The starting design was an antibody Fv directed at a YCII-related domain-containing protein from Streptomyces.

Target sequence: MLHLLFLHYVGSEQDASPFVEGHVAYLEQHHRDGTFLVSGQTVPAAIGGAIIAHGVDRGTIEQITEQDPFVAHGVAKYTITTITPGRVHASLADVLSV

Starting design: VH: QVQLVQSGSELKKPGASVRISCKASGYTFTDYDMNWVRQAPGQGLEWMGWIDAYTGETTYAQAFTGRFVFSLDTSVNTAYLQINSLEAGDTAVYYCARLPLFFFLPEDYWGQGTLVTVSS VL: QSALTQPPSASGSPGQSVTISCTGTSSDVGSGVLISWYQQHPGSAPKLIIYENRKRPSGVPDRFSGSKSGNTASLTVSGLQAEDEADYYCSSVGLDRTAVFGGGTKLTVL

Here is the predicted structure of the unmutated complex.
């Protein structure tokens, strides 16, 4: 399963500023364990951030998003869209275990 | 390779206007904000604001909310800074820059700077 | 207009270490805020040398290091070389993509 995670600020972006270092550490942790394949700023940047995740079920990815310091402190939340990969480029086949 | 190439130096009188261009290459122009930064002679860097190259939306630092106007021509991958009603205090080097977004992309790119001199 | 305070100058001899400070409020530098450092040689545009408090972009020598404690960020330049003589600026960029630069520090290599 592949999960598309879209991060949205609840209030002002300034409310999230105290938790930015924790948020970066959270992203780095899940890049290291292989759950987060890509994380990035949206275009346009005002929409927020996005993450491509894999290797866990829907319930597990929901728990992982709740560990984000932004979510834990109530300054952001995720919208999660889960897909079953249909077509996969050959360069990603090993990464996605397909 | 990302490049930001600015227009040449300008010598102007008080009350005139100037327009500085910043032509981008080596990346998708509409994907990133274009920032403007001022540096008066012998002084530090001042962030002036940005223009969102995708939406055309602008944000100006408080000190730059009047006579300074950011614009784009996306057909030629170019950002512009226009300074109206020039004052002697506008004498500075003006940079365009693609600054790192604080938690995703750590890269910066700067134009070579454009000297604007305002003297009577 | 800068909310980030740096000493106006610093100096050291070749081979020594120099530390440049960048001090603000808890909202400018404190817990959760990420600091960048830029180097600027005379006549040239600034160049990023530290991001996210302590990380180095590709191509920046490891003798440049960054740290942050409380409301103070620090840039340390070890093994000073003549080419390290430049102006150094700390900076932060908010989540709203607004930026602040420190006042700058002129580093002289004696």
């Amino acid at each position: 399963m592949l999960h598309l995670l879209f991060l949205h600020y609840v209030g002002s972006e300034q409310d999230a500023s105290p938790f930015v270092e924790g948020h970066v550490a959270y992203l780095e942790q899940h890049h290291r364990d292989g759950t987060f394949l890509v994380s990035g700023q949206t275009v346009p940047a005002a929409i927020g951030g996005a993450i491509i995740a894999h290797g866990v079920d829907r319930g597990t990815i929901e728990q992982i998003t709740e560990q984000d310091p932004f979510v834990a402190h109530g300054v952001a939340k995720y919208t999660i869209t889960t897909i079953t990969p249909g077509r996969v480029h050959a360069s990603l086949a090993d990464v996605l275990s397909v | 390779q990302v490049q930001l190439v600015q227009s040449g130096s300008e010598l102007k009188k008080p009350g005139a206007s100037v327009r500085i261009s910043c032509k981008a290459s080596g990346y998708t122009f509409t994907d990133y904000d274009m920032n403007w930064v001022r540096q008066a002679p012998g002084q530090g860097l001042e962030w002036m604001g940005w223009i969102d190259a995708y939406t055309g939306e602008t944000t100006y630092a408080q000190a730059f909310t009047g006579r300074f106007v950011f614009s784009l021509d996306t057909s030629v991958n170019t950002a512009y800074l226009q300074i109206n009603s020039l004052e002697a205090g506008d004498t500075a080097v003006y940079y365009c820059a693609r600054l790192p977004l604080f938690f995703f992309l750590p890269e910066d790119y700067w134009g070579q700077g454009t000297l604007v001199t305002v003297s009577s | 207009q800068s909310a980030l305070t740096q000493p106006p100058s610093a100096s050291g001899s070749p081979g020594q270490s120099v530390t440049i400070s960048c001090t603000g409020t808890s909202s400018d530098v404190g817990s959760g805020v990420l600091i960048s450092w830029y180097q600027q040689h005379p006549g040239s545009a600034p160049k990023l040398i530290i991001y996210e408090n302590r990380k180095r972009p590709s191509g920046v020598p490891d003798r440049f290091s960054g740290s942050k404690s409380g409301n103070t960020a620090s840039l340390t330049v070890s093994g000073l070389q003549a080419e390290d003589e430049a102006d150094y600026y700390c900076s932060s960029v908010g989540l709203d993509r607004t930026a602040v630069f420190g006042g700058g520090t002129k580093l002289t290599v004696l």

Numbering is sequential along each chain, and binder residues are labelled heavy or light. Heavy CDR-H3 laid phenylalanines against target V20, H23 and the S39–Q41 strand, while CDR-H2 covered the target's V43–P44 loop. The light chain lay along the helical stretch from target E13 to E28, with polar contacts clustered on E21. All structures and binding outcomes came from computation rather than experiment.

## Design 1

Light K55H+L95V replaced a CDR-L2 lysine salt-bridged to target E28 and a CDR-L3 leucine packed against target Y9, E13, A16 and V20. The design was expected to be a weaker binder than its parent. No reliable pose emerged. Mostly neutral histidine may have forfeited the salt bridge, but the substitutions could not be separated.

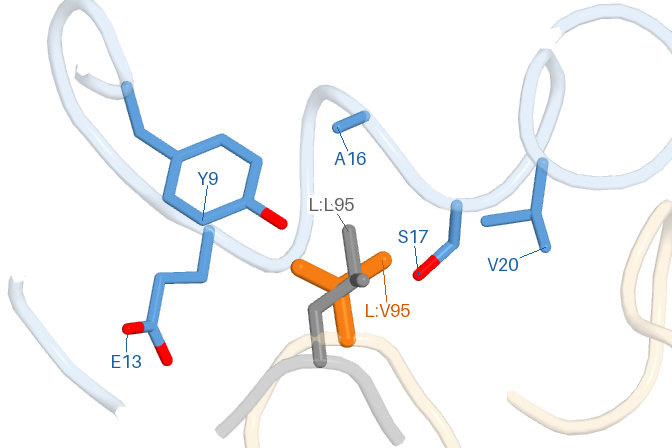
Light L95V is shown with target Y9, E13, A16, S17 and V20, with the old side chain gray, the new one orange and the target blue. Each close-up shows one of several predicted models, with close polar atoms joined by dashes; the text follows the consensus of the predictions, so the two can differ.

## Design 2

Light S31P+L95E changed a CDR-L1 serine that grazed target P18 and E21, along with the same leucine. The calculation strongly disfavored the pair and could not place the Fv confidently. Glutamate plausibly suited neither the nonpolar patch nor the nearby acidic target E13.

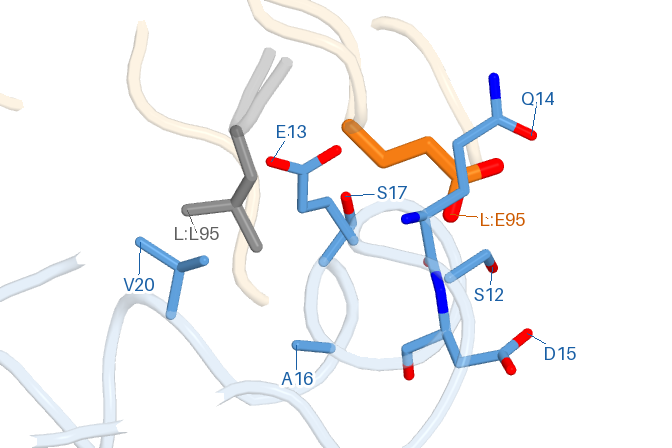
Light L95E is overlaid on the parent's pose near target E13, A16 and V20.

## Design 3

Light V33N+L95K again altered the leucine, plus a CDR-L1 valine at the edge of target S17 and E21. By the model, this design was far less likely to bind. Its pose was uncertain, perhaps because both positions had traded hydrocarbon for groups that are costly to remove from water.

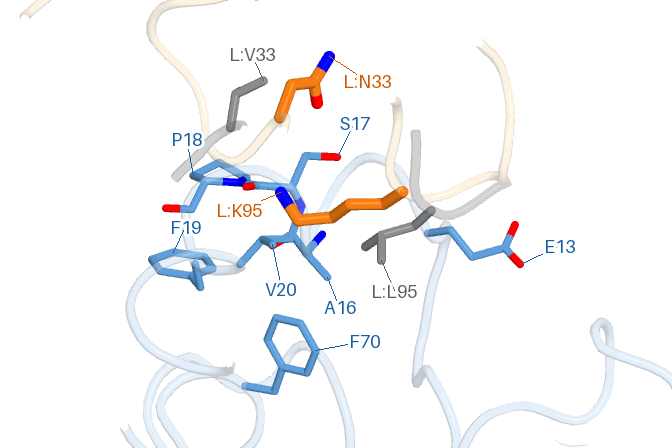
Light L95K and V33N are overlaid on the parent's pose near target E13, S17 and V20.

## Design 4

Heavy L101N and light N53K replaced a CDR-H3 leucine that brushed target Q41 and a CDR-L2 asparagine hydrogen-bonded to target E21. The combination was predicted to be severely damaging, and no dependable complex resulted. Lysine might complement that glutamate, but its length or the lost leucine surface may have outweighed any attraction.

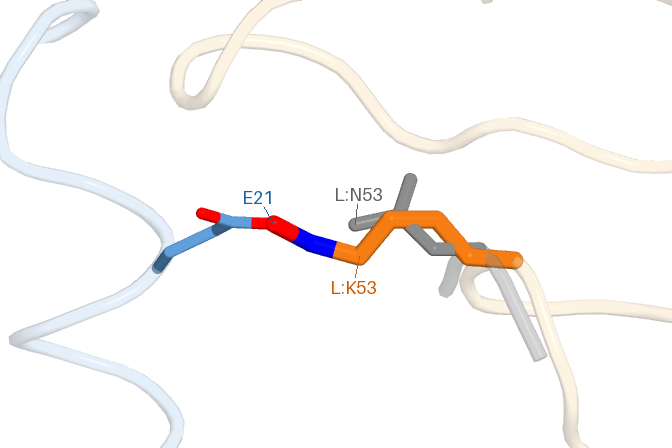
Light N53K is shown beside target E21.

## Design 5

Heavy T55S and light G32T altered a threonine resting on target P44 and a glycine whose backbone hydrogen-bonded to target E21. A much weaker binder was predicted, with no settled pose. Serine removed a methyl group, and a side chain at light 32 may have obstructed the close backbone approach.

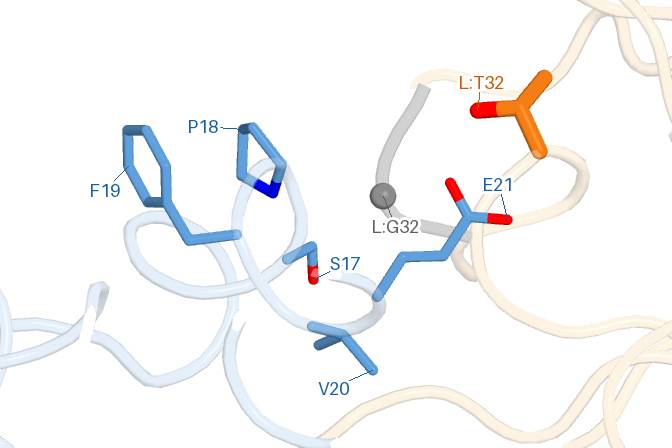
Light G32T is overlaid on the parent's pose along target S17–E21.

## Design 6

Heavy Y54V and light L95R replaced the tyrosine covering target V43 and P44 and the leucine beside target A16 and V20. The calculation came out heavily against them and left the interface unresolved. Valine probably covered less of the loop, while arginine brought bulk and charge to a largely nonpolar site.

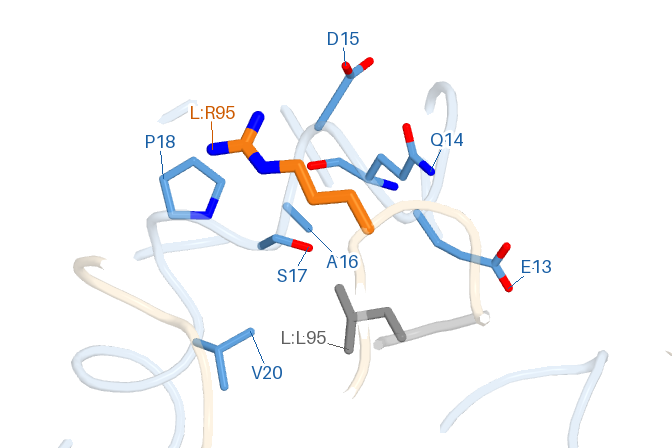
Light L95R is overlaid on the parent's pose near target E13, A16 and V20.

## Design 7

Light S31T+L34D changed the peripheral serine and a leucine packed against target V20 and E21. Binding became much less likely, by the model, and the placement was unreliable. Aspartate may have both sacrificed packing and repelled target E21.

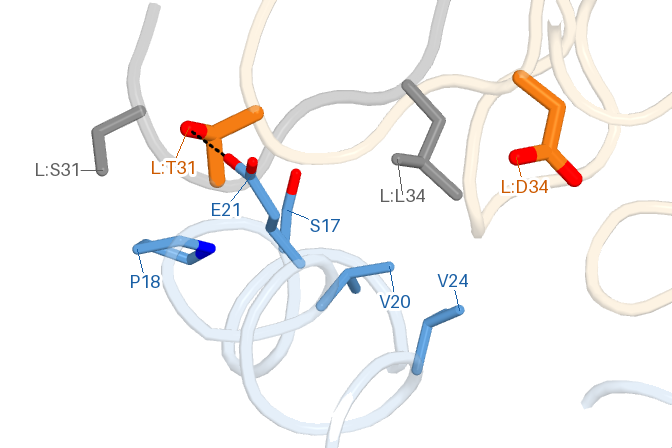
Light L34D and S31T are shown with target P18, V20, E21 and V24.

## Design 8

Heavy Y54S+F103G substituted the tyrosine over target V43 and P44 and the phenylalanine against target H23. The calculation disfavored the design. Without a trustworthy pose, the loss of aromatic surface offered only a tentative explanation.

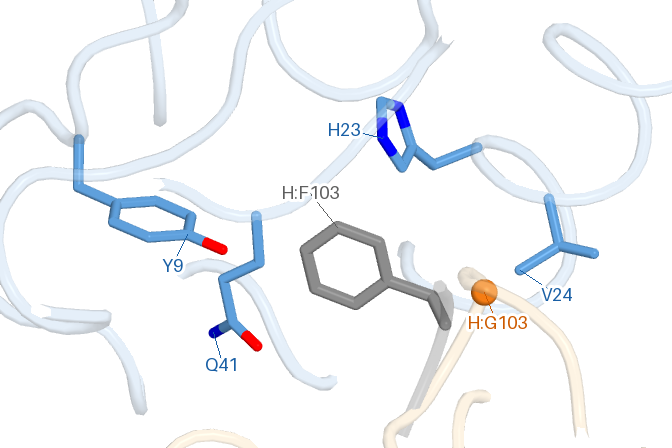
Heavy F103G is shown with target Y9, H23, V24 and Q41.

## Design 9

Heavy Y54S+F104M paired the same tyrosine substitution with a change to the phenylalanine lying on target S39–Q41. This design was expected to bind more weakly and gave no convincing complex. The recurrence of heavy Y54S cast suspicion on it, without clearing methionine.

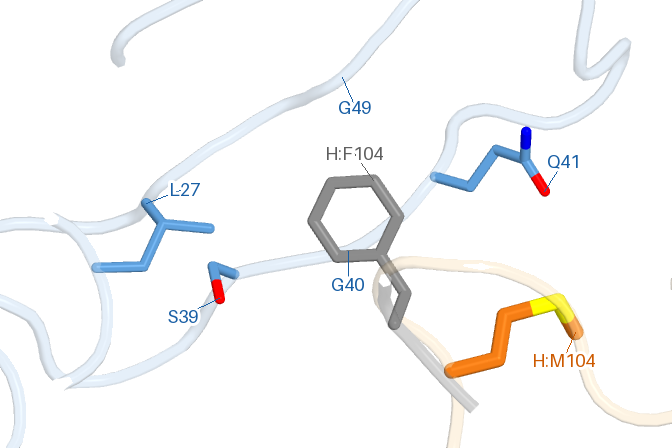
Heavy F104M is shown with target L27, S39–Q41 and G49.

## Design 10

Heavy D52Y and light R97I replaced a CDR-H2 aspartate on the fringe of target P44 and A45 and a CDR-L3 arginine packed on target A45. They were predicted to be highly damaging. The pose was indeterminate, though hydrophobic replacements may have been ill suited to this loop's polar backbone.

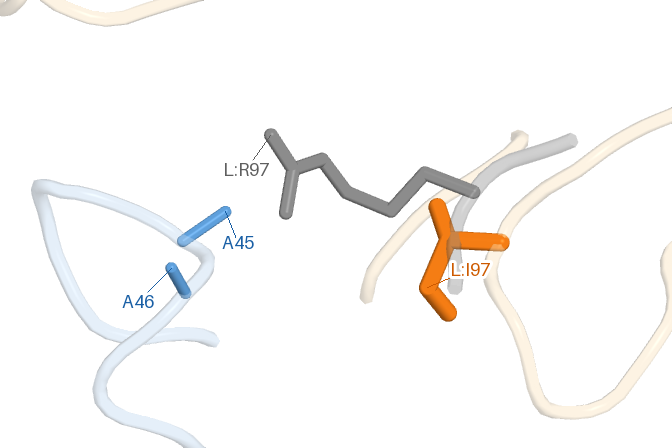
Light R97I is overlaid on the parent's pose beside target A45 and A46.

## Design 11

Heavy F103W and light L95V changed the phenylalanine against target H23 and the leucine against target Y9, E13, A16 and V20. The design was expected to be a much stronger binder and became the parent.

Heavy W103 hydrogen-bonded to target Y9 and packed on target L27, S39–Q41 and G49. Light V95 kept target Y9, E13 and A16 but exchanged V20 for S17. Heavy F102 also reached target F70, and light G32 gained a backbone hydrogen bond with target V20. The larger indole probably filled the space over the target's glycines while supplying a donor that phenylalanine lacks. Valine had also appeared in disfavored design 1, but neither substitution was tested alone.

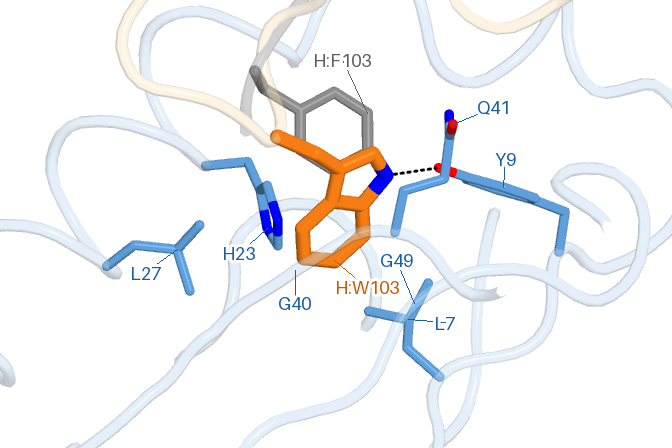
Heavy F103W is shown with target L7, Y9, H23, L27, G40, Q41 and G49.

## Design 12

Heavy D52I and light D96R replaced aspartates that only skirted the target, at P44–A45 and E13–Q14 respectively. By the model, the result was far less likely to bind than the new parent. No firm pose was obtained, and the sparse original contacts did not explain so large a loss.

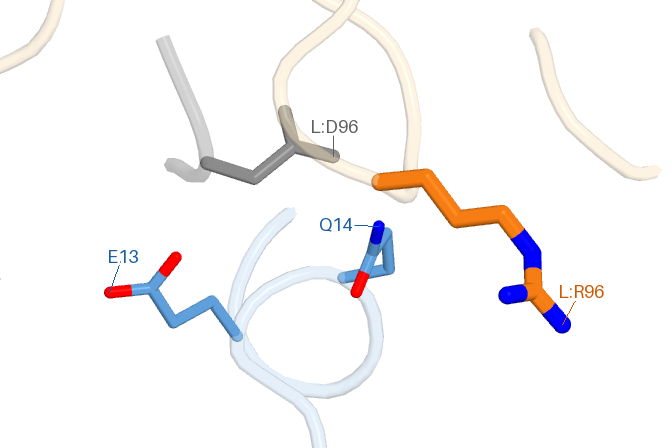
Light D96R is overlaid on the parent's pose beside target E13 and Q14.

## Design 13

Heavy D52E+L101F altered the aspartate near target P44 and A45 and the leucine near target Q41, both marginal contacts. The calculation favored this design, which became the parent.

Heavy E52 packed on target P44 and hydrogen-bonded to the backbone of A45, while heavy F101 packed on target Q41. Both apparently closed gaps while preserving their chemistry, unlike the earlier tyrosine or isoleucine at heavy 52 and asparagine at heavy 101.

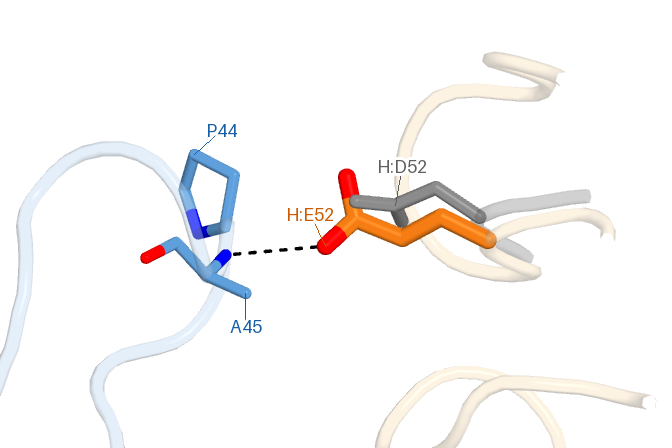
Heavy D52E is shown with target P44 and A45.

## Design 14

Heavy F104L and light V33I changed a phenylalanine now resting on target Q41 and a valine just reaching target S17. The pair was predicted to be advantageous and was carried forward.

Heavy L104 retained target Q41, and light I33 packed on target S17. Heavy W103 added target H23, and light R54 formed a salt bridge with target E21. Backbone hydrogen bonds from light G32 to target V20 and light V95 to target S17 were lost. Isoleucine may have supplied nonpolar reach, and leucine may have let the neighboring tryptophan settle.

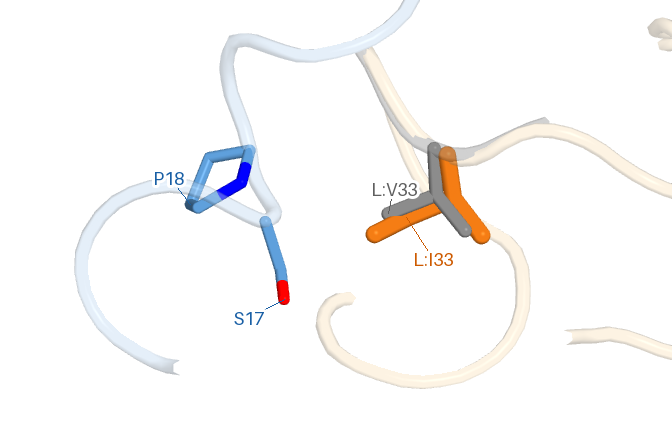
Light V33I is shown with target S17 and P18.

## Design 15

Heavy F102Y and light V95Y replaced a phenylalanine nestled among target V20, H23, V24 and F70 and the valine against target Y9, E13, A16 and S17. A weaker binder was expected, so the parent was retained.

Heavy Y102 kept its packing and hydrogen-bonded to target Y9. Light Y95 exchanged target E13 for D15 and formed hydrogen bonds with target Q14 and S17. However, heavy F101 lost its packing on target Q41, as did light D96 on target E13. The new bonds may not have repaid the displaced packing and the cost of burying hydroxyls.

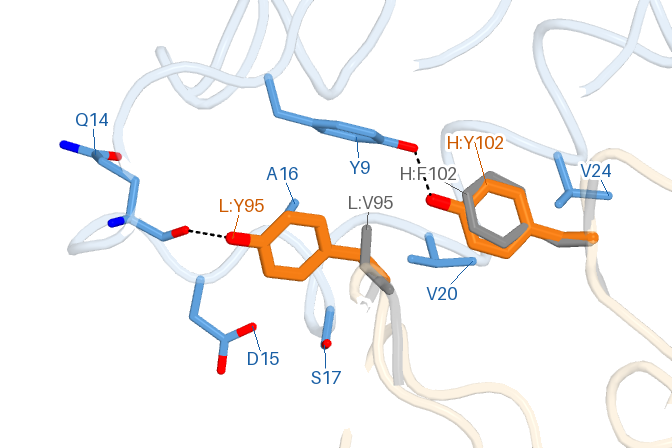
Light V95Y and heavy F102Y are shown with target Y9, Q14–S17, V20 and V24.

## Design 16

Light G32Y+R97I replaced the glycine backbone-bonded to target E21 and the arginine on target A45. The calculation strongly disfavored the design and yielded no credible pose. This echoed designs 5 and 10, suggesting that the glycine, the arginine or both mattered.

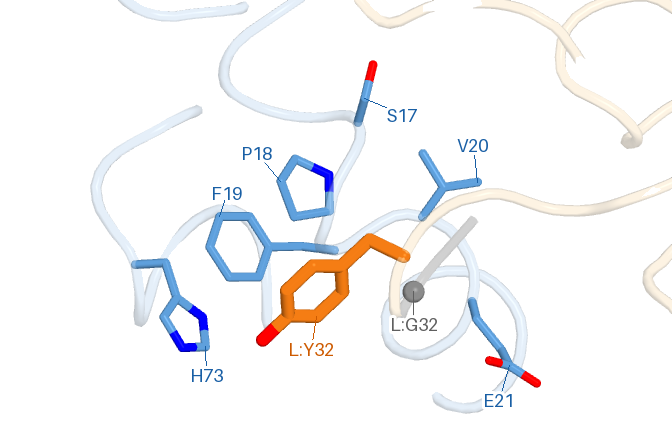
Light G32Y is overlaid on the parent's pose near target S17–E21 and H73.

## Final design and target preferences

Design 14 was the best overall, carrying heavy D52E+L101F+F103W+F104L and light V33I+L95V. It had a confidently modelled interface and was expected to be a much stronger binder than the starting design.

Final design: VH: QVQLVQSGSELKKPGASVRISCKASGYTFTDYDMNWVRQAPGQGLEWMGWIEAYTGETTYAQAFTGRFVFSLDTSVNTAYLQINSLEAGDTAVYYCARLPFFWLLPEDYWGQGTLVTVSS VL: QSALTQPPSASGSPGQSVTISCTGTSSDVGSGILISWYQQHPGSAPKLIIYENRKRPSGVPDRFSGSKSGNTASLTVSGLQAEDEADYYCSSVGVDRTAVFGGGTKLTVL

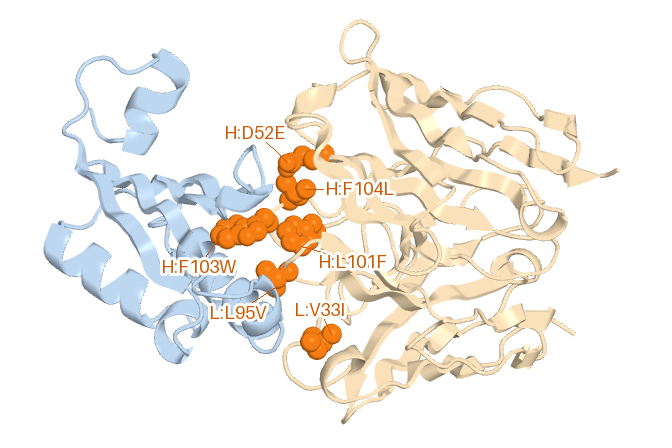
The final complex is shown with the target pale blue, the binder pale orange and the substituted side chains as orange spheres.

Because substitutions came in pairs, preferences at single positions remained inferences. The predictions favored a hydrophobic CDR-H3 core: tryptophan at heavy 103 reaching target Y9, H23, L27 and the Q41 strand, phenylalanine at heavy 102 against target V20 and F70, and heavy F101 and L104 on target Q41. Around the target's V43–A45 segment, they favored heavy E52, Y54 and T55 with light R97.

Along the helical stretch, the predictions favored aliphatic residues at light 33, 34 and 95, glycine at light 32, and polar or basic partners for target E21 and E28 at light 53–55. They disfavored designs that put charge at light 34 or 95, enlarged light 32, shrank heavy 54 or 103, made heavy 52 hydrophobic, or gained hydrogen bonds at the expense of packing.